Designing a minibinder for the DUF4115 domain-containing protein of the Burkholderia cepacia complex

Target sequence: MAAGQSMIELKVKQDCWFSVRDKNGKELFSALVRAGETKQVAGDGPFKVTIGNKAGLDTVAFDGKPVDPAKYSAARGNVARFTLP

Starting binder: NEAKEEAEAIEAAEEKAEEALEKMAEEVKERLESSGLSSMAVDITVSVVSKSSGEIRRYRFKYTYILENGKINFQKMGRIRLN

Structure prediction before any mutation:
């Protein structure tokens, strides 16, 4: 991870689509994360994040700190979209 | 920039798809209840036009409706570029 970059960590308890785009719109990760897995994504923020199965989310952390749940409390159905930081 | 504009167009298309899924939710709930099923996969195909090149990029947005405890919801399962 280069100096000045940030890291997003996702832990899921159910299979969950996860995607992250960087400040330039480049997709850094997009795939289904399997139940029980942890996925880390590094890049240049701000990020746009999609959590495809909000109910299956265990934890979301940004630079090692838990993300305030208010960031992803609003959702269409069970899909959350939000920006980090 | 061109990549950011494309990403925004894809996001807008996903939001419209999810809005349609919300509008269809009660009908899907009734269908699942009457059939005894608890889930239904739904694919939505969209086209996004690149402003810089004029290219048409086609995507398949994959979702699943889930009926649980009398409540219908949907979750995103994937996004596939078709061309």
């Amino acid at each position: 991870m280069a100096a000045g970059q940030s890291m997003i960590e996702l832990k899921v308890k159910q299979d969950c689509w996860f995607s992250v785009r960087d400040k330039n719109g480049k997709e850094l990760f997009s795939a289904l994360v399997r139940a029980g897995e942890t996925k880390q994504v590094a890049g240049d923020g701000p990020f746009k994040v999609t959590i495809g199965n909000k109910a299956g989310l265990d934890t979301v952390a940004f630079d090692g700190k838990p993300v305030d749940p208010a960031k992803y409390s609003a959702a269409r159905g069970n899909v959350a979209r939000f920006t980090l930081p | 920039n061109e990549a950011k504009e494309e990403a925004e167009a894809i996001e807008a298309a996903e939001e419209k798809a999810e809005e349609a899924l919300e509008k269809m939710a009660e009908e899907v709930k009734e269908r699942l209840e009457s059939s005894g099923l608890s889930s239904m996969a739904v694919d939505i195909t969209v086209s996004v036009v690149s402003k810089s090149s004029g290219e048409i990029r086609r995507y398949r947005f994959k979702y699943t409706y889930i009926l649980e405890n009398g409540k219908i919801n949907f979750q995103k399962m994937g996004r596939i570029r078709l061309n």

All structures and binding effects here are predictions from modelled interfaces, and none are measurements.

Trial 1. If A7R/E15D/E18D is tested, it should come out far behind the reference (the best design so far, initially the starting binder). No reliable pose emerges. In the reference's first helix, A7 rests against target R21 and G25, E15 grazes target R76, and E18 lies along R76 while forming a salt bridge with target R81. An arginine beside R21 may bring crowding and repulsion.

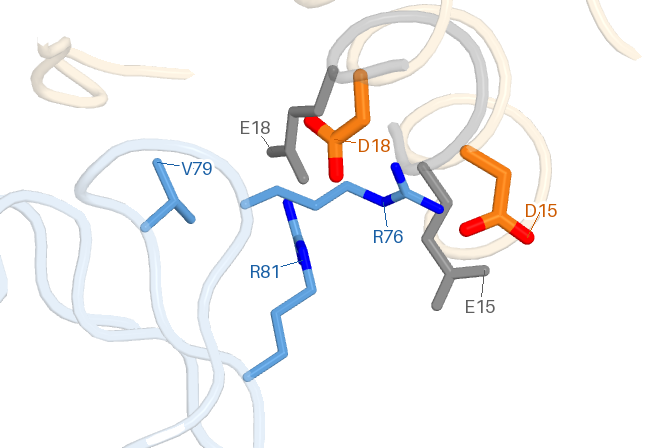
E18D and E15D overlaid on the earlier pose near target R76, V79 and R81, with old side chains gray, new ones orange and target residues blue. Throughout, dashed lines are the polar contacts of just the one model drawn; only those that persist from model to model count as bonds in the text.

Trial 2. Assuming the binder acquires E14I/N73D/Q75A, the complex is predicted to be much less stable. Its pose is uncertain. Isoleucine cannot keep E14's salt bridge to target R81. On the binder's third strand, N73 and Q75 both hydrogen-bond to target N78, and their replacements lack the side-chain amides that probably serve this purpose.

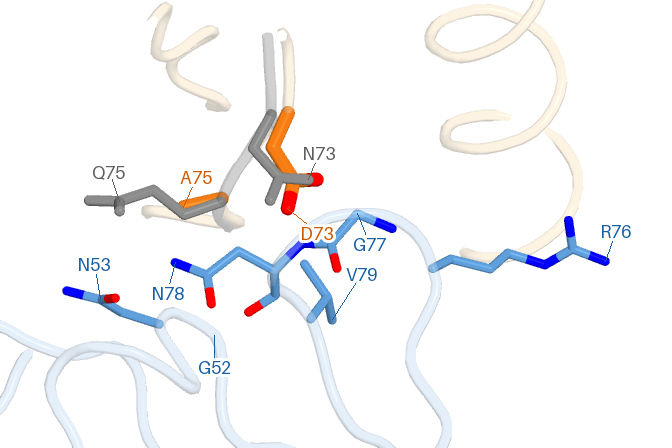
Q75A and N73D overlaid on the earlier pose beside target G52, N53 and R76 to V79.

Trial 3. Variant E11S/E18D/E22D has lower predicted affinity than the reference. Serine gives up E11's salt bridges to target R21 and K48. Both aspartates keep their salt bridges, though D22 no longer packs against target R76. Binder Q75 gains packing on target N78, evidently too little to compensate.

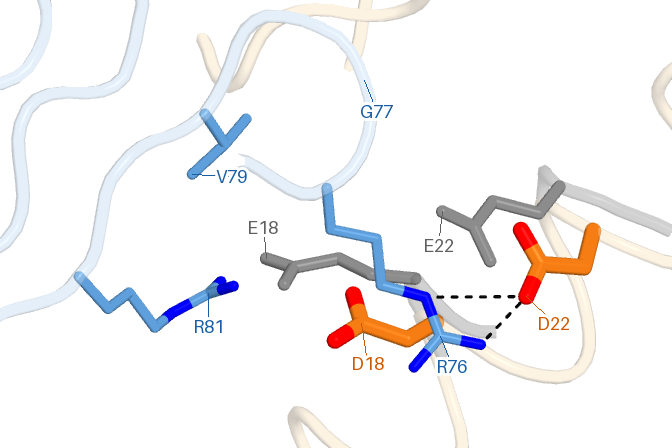
E18D and E22D with target R76, G77, V79 and R81.

Trial 4. If tested, K4N/E19W/F74R should fall well behind the reference. The model cannot place it confidently. Binder K4 had a backbone hydrogen bond to target N24, and E19 only brushed target R76. F74 lay against target R76, G77 and V79, so arginine there plausibly trades a useful ring for charge repulsion.

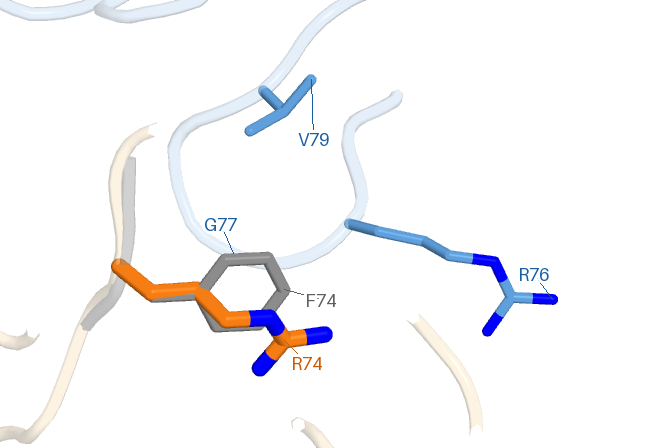
F74R overlaid on the earlier pose by target R76, G77 and V79.

Trial 5. With E14L/E18Y/Y63D, the complex is expected to be far less stable. No dependable pose remains. Both helix glutamates that paired with target R81 become neutral, a likely cause. Y63, on the binder's second strand, hardly reached R81, but aspartate there could disturb the fold.

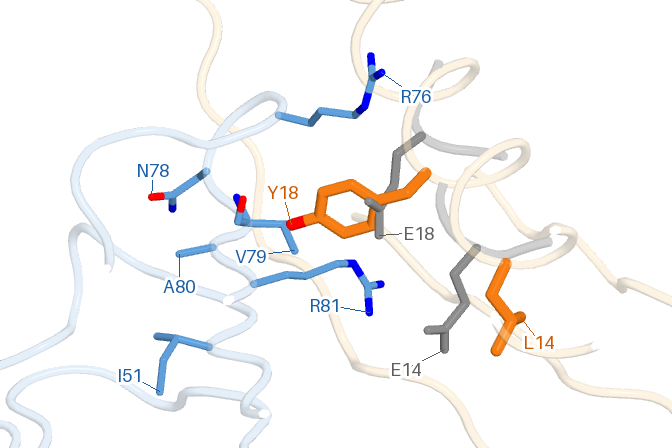
E18Y and E14L overlaid on the earlier pose among target I51, R76 and N78 to R81.

Trial 6. Variant N1Y/E22Y shows sharply reduced predicted affinity. Its placement is unresolved. Binder N1 only skimmed target N24, whereas E22 both packed and formed a salt bridge with target R76. Tyrosine can stack with arginine but offers no opposing charge.

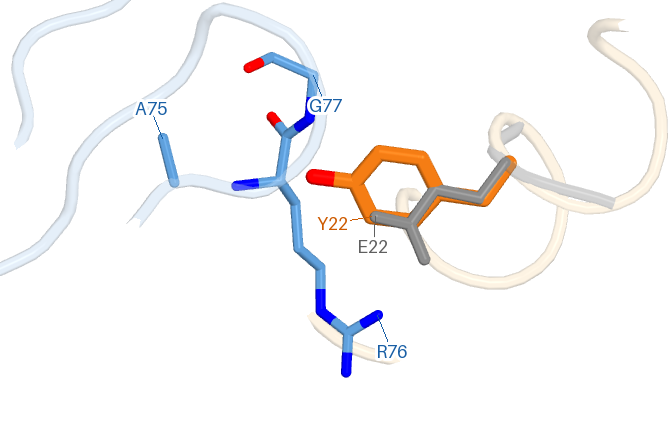
E22Y overlaid on the earlier pose near target A75, R76 and G77.

Trial 7. A7V/E14D/M77A should trail the reference by a wide margin if tested. Again the pose is unreliable. Valine adds branching where binder A7 meets target R21 and G25, aspartate shortens the reach toward target R81, and alanine trims M77, which lightly touched target W17 and L32. Any of these could matter.

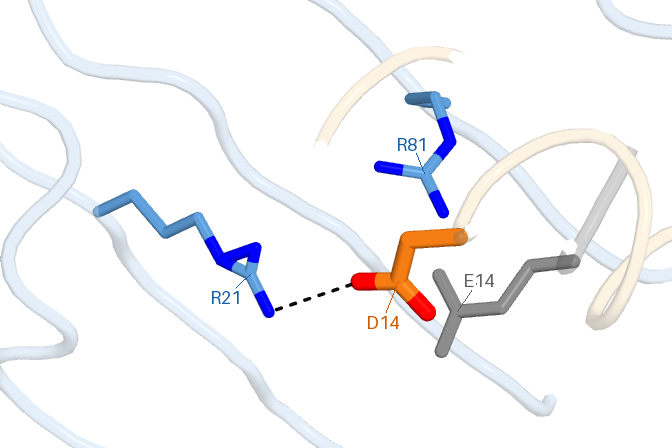
E14D with target R21 and R81.

Trial 8. Assuming the binder takes on E15D/E22Y, predicted stability drops steeply. No convincing pose is found. Binder E15 was marginal to the interface, and E22Y has now lost heavily with different companions. This suggests, without isolating the edit, that target R76 needs an acid at binder position 22.

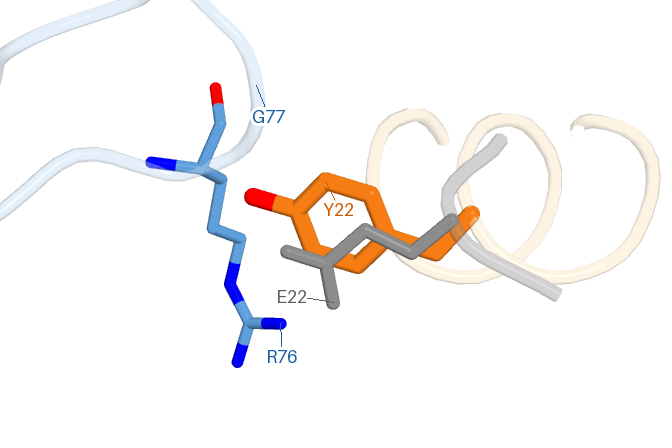
E22Y overlaid on the earlier pose beside target R76 and G77.

Trial 9. For F74M/G78V, computed affinity is far below the reference. The docking is doubtful. Flexible methionine replaces the flat ring lying on target R76, G77 and V79. Binder G78 scarcely touched target W17, but valine may restrict a backbone that depends on glycine.

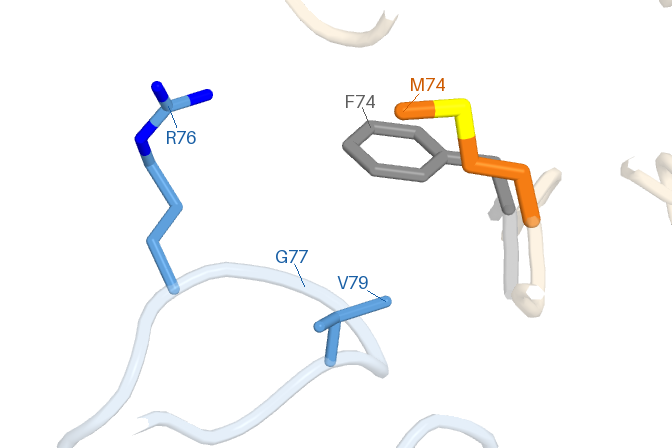
F74M with target R76, G77 and V79.

Trial 10. If E22D/F74W is tested, it should come out ahead, so it becomes the reference. D22 keeps the salt bridge to target R76 while losing its packing there. W74 preserves the contacts with target R76, G77 and V79 and the backbone hydrogen bond to N78. Binder Q75 gains packing on N78, as in trial 3. The broader ring may cover this patch better, but the edits' contributions are not separated.

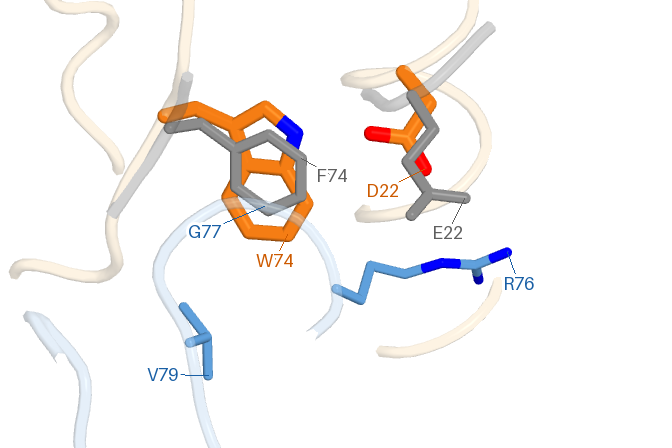
F74W and E22D with target R76, G77 and V79.

Trial 11. Adding N1V/E19Q/M77L is predicted to make the complex much less stable. Binder position 1 loses its faint touch on target N24, Q19 still grazes target R76, and L77 still brushes target W17 and L32. These small changes do not explain so large a drop.

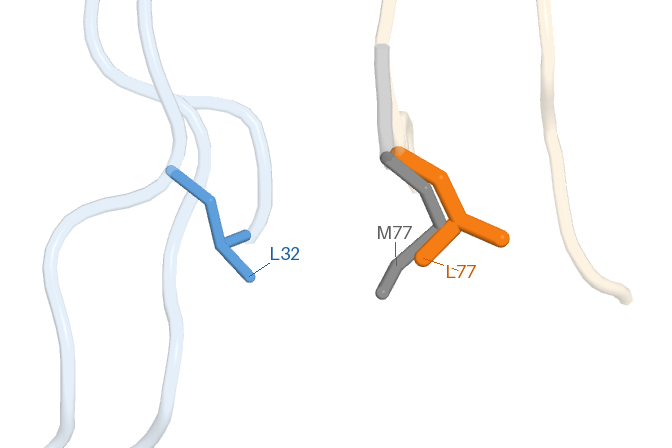
M77L with target L32.

Trial 12. Variant W74S/R79F has greatly decreased predicted affinity. S74 still hydrogen-bonds to target N78 but loses the ring's packing, and F79 forfeits the salt bridge to target E27. Binder N73 loses its hydrogen bond to N78 and packing on G77, while E18 stops packing on target R76. Gains at binder Q75 and M77 do not offset this, suggesting the ring helps seat its neighbours.

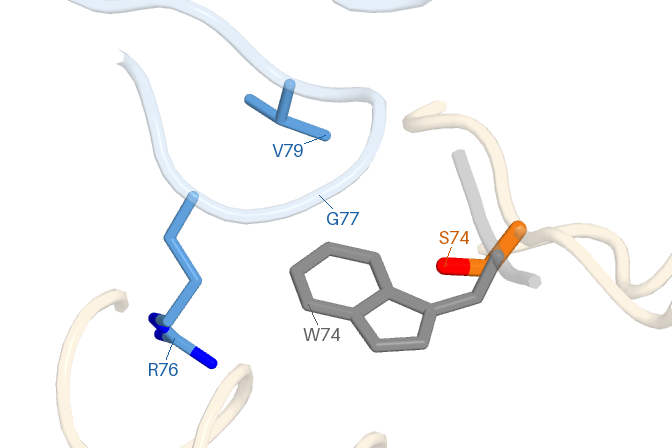
W74S with target R76, G77 and V79.

Trial 13. If tested, W74F/K76T should finish behind the reference. F74 keeps tryptophan's contacts. On the same strand, threonine removes K76's positive charge near target R81, retains packing on target W17 and the backbone bond to G52, and adds packing on G52. Binder E15 gains a salt bridge to target R76, but N73 loses its hold on N78. Removing the repulsion evidently does not guarantee a gain.

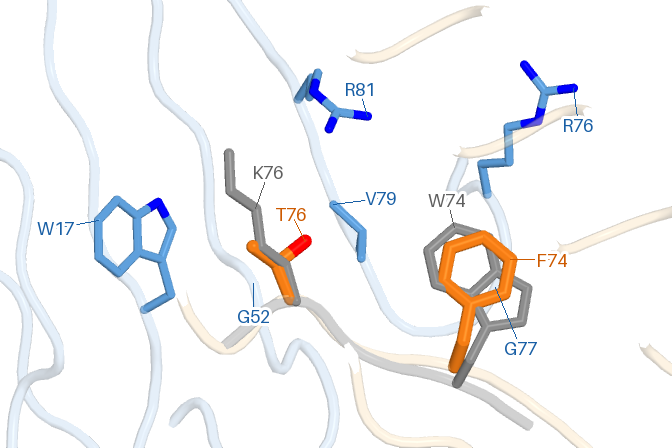
W74F and K76T with target W17, G52, R76, G77, V79 and R81.

Trial 14. Should the binder acquire M77A/G78I, the modelled complex is far less stable. Both positions still only graze target W17, and A77 loses a slight touch on target L32. The contacts explain little. As in trial 9, a branched residue replaces glycine, possibly straining the strand.

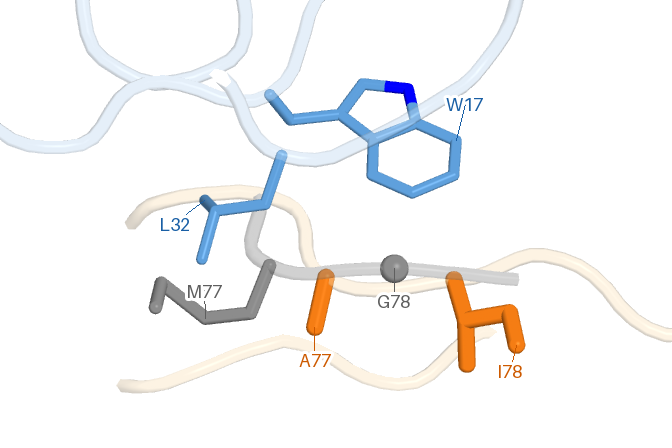
M77A and G78I with target W17 and L32.

Trial 15. Variant E11S/E15D/K76L has increased predicted affinity and becomes the reference. S11 loses the salt bridge to target K48, and D15 makes no lasting contact. L76 packs on target W17 and G52 and keeps the backbone bond, without lysine's charge near R81. Binder A3 and R79 gain packing on target G25 and W17 respectively, while W74 leaves V79. Leucine is the likeliest contributor, perhaps covering W17 better than threonine, though it is never tested alone.

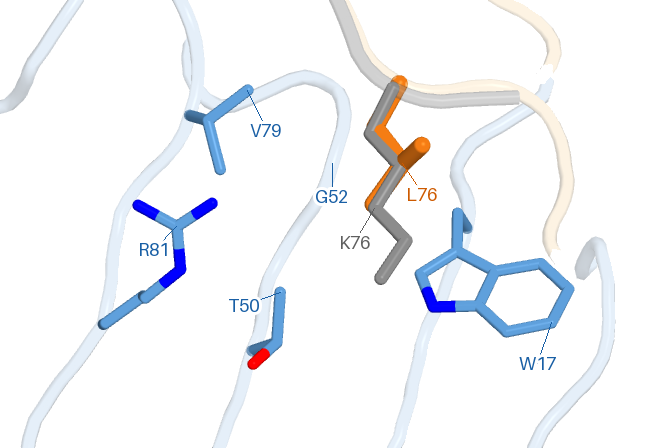
K76L with target W17, T50, G52, V79 and R81.

Trial 16. If I10W/E14V/E18M is tested, it should land far behind the reference. Where I10 just reached target R21, W10 packs on target W17, R21 and T50. V14 and M18 still pack against the target, but both lose their salt bridges to R81. Binder D15 picks up a bridge to R81 and K4 a backbone bond to N24, yet neither these nor the added packing appear to replace the glutamates.

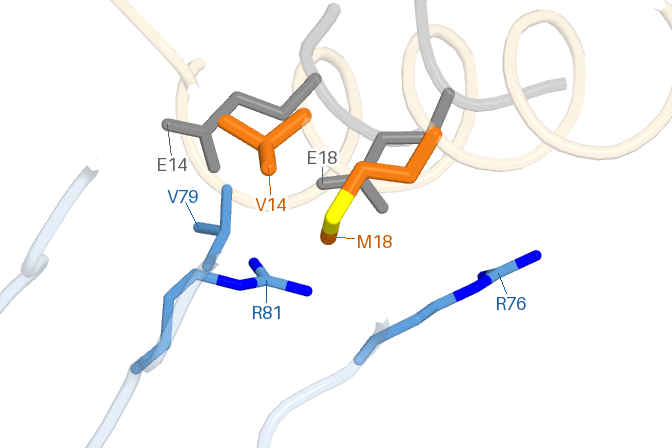
E18M and E14V with target R76, V79 and R81.

The best design comes from trial 15 and carries E11S/E15D/E22D/F74W/K76L. It is predicted to bind better than the starting binder, with a confidently modelled interface.

Final binder: NEAKEEAEAISAAEDKAEEALDKMAEEVKERLESSGLSSMAVDITVSVVSKSSGEIRRYRFKYTYILENGKINWQLMGRIRLN

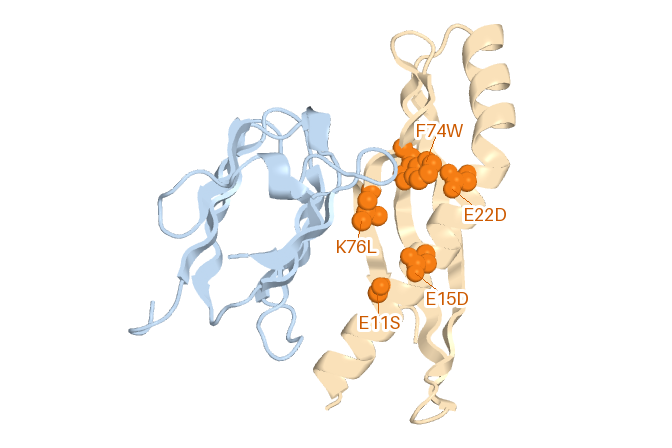
The final complex, with the target pale blue, the binder pale orange and side chains changed from the start as orange spheres.

The predictions favor a binder that meets the target's arginines with an acidic helix face: glutamates at 14 and 18 for target R81, and an acid at 22 for target R76. The acid at binder 11 appears dispensable. Along the third strand, they favor an aromatic at 74, preferably tryptophan, against target R76 and G77, and leucine at 76 against target W17 and G52. Backbone bonds from these positions, amides at 73 and 75 facing target N78, and binder R79 paired with target E27 complete the site.

They disfavor neutralizing binder 14, 18 or 22, removing the ring at 74, enlarging A7, or putting branched residues at G78. Even lightly contacting M77 is replaced only in losing variants. Since every trial combines edits, each of these preferences is an inference.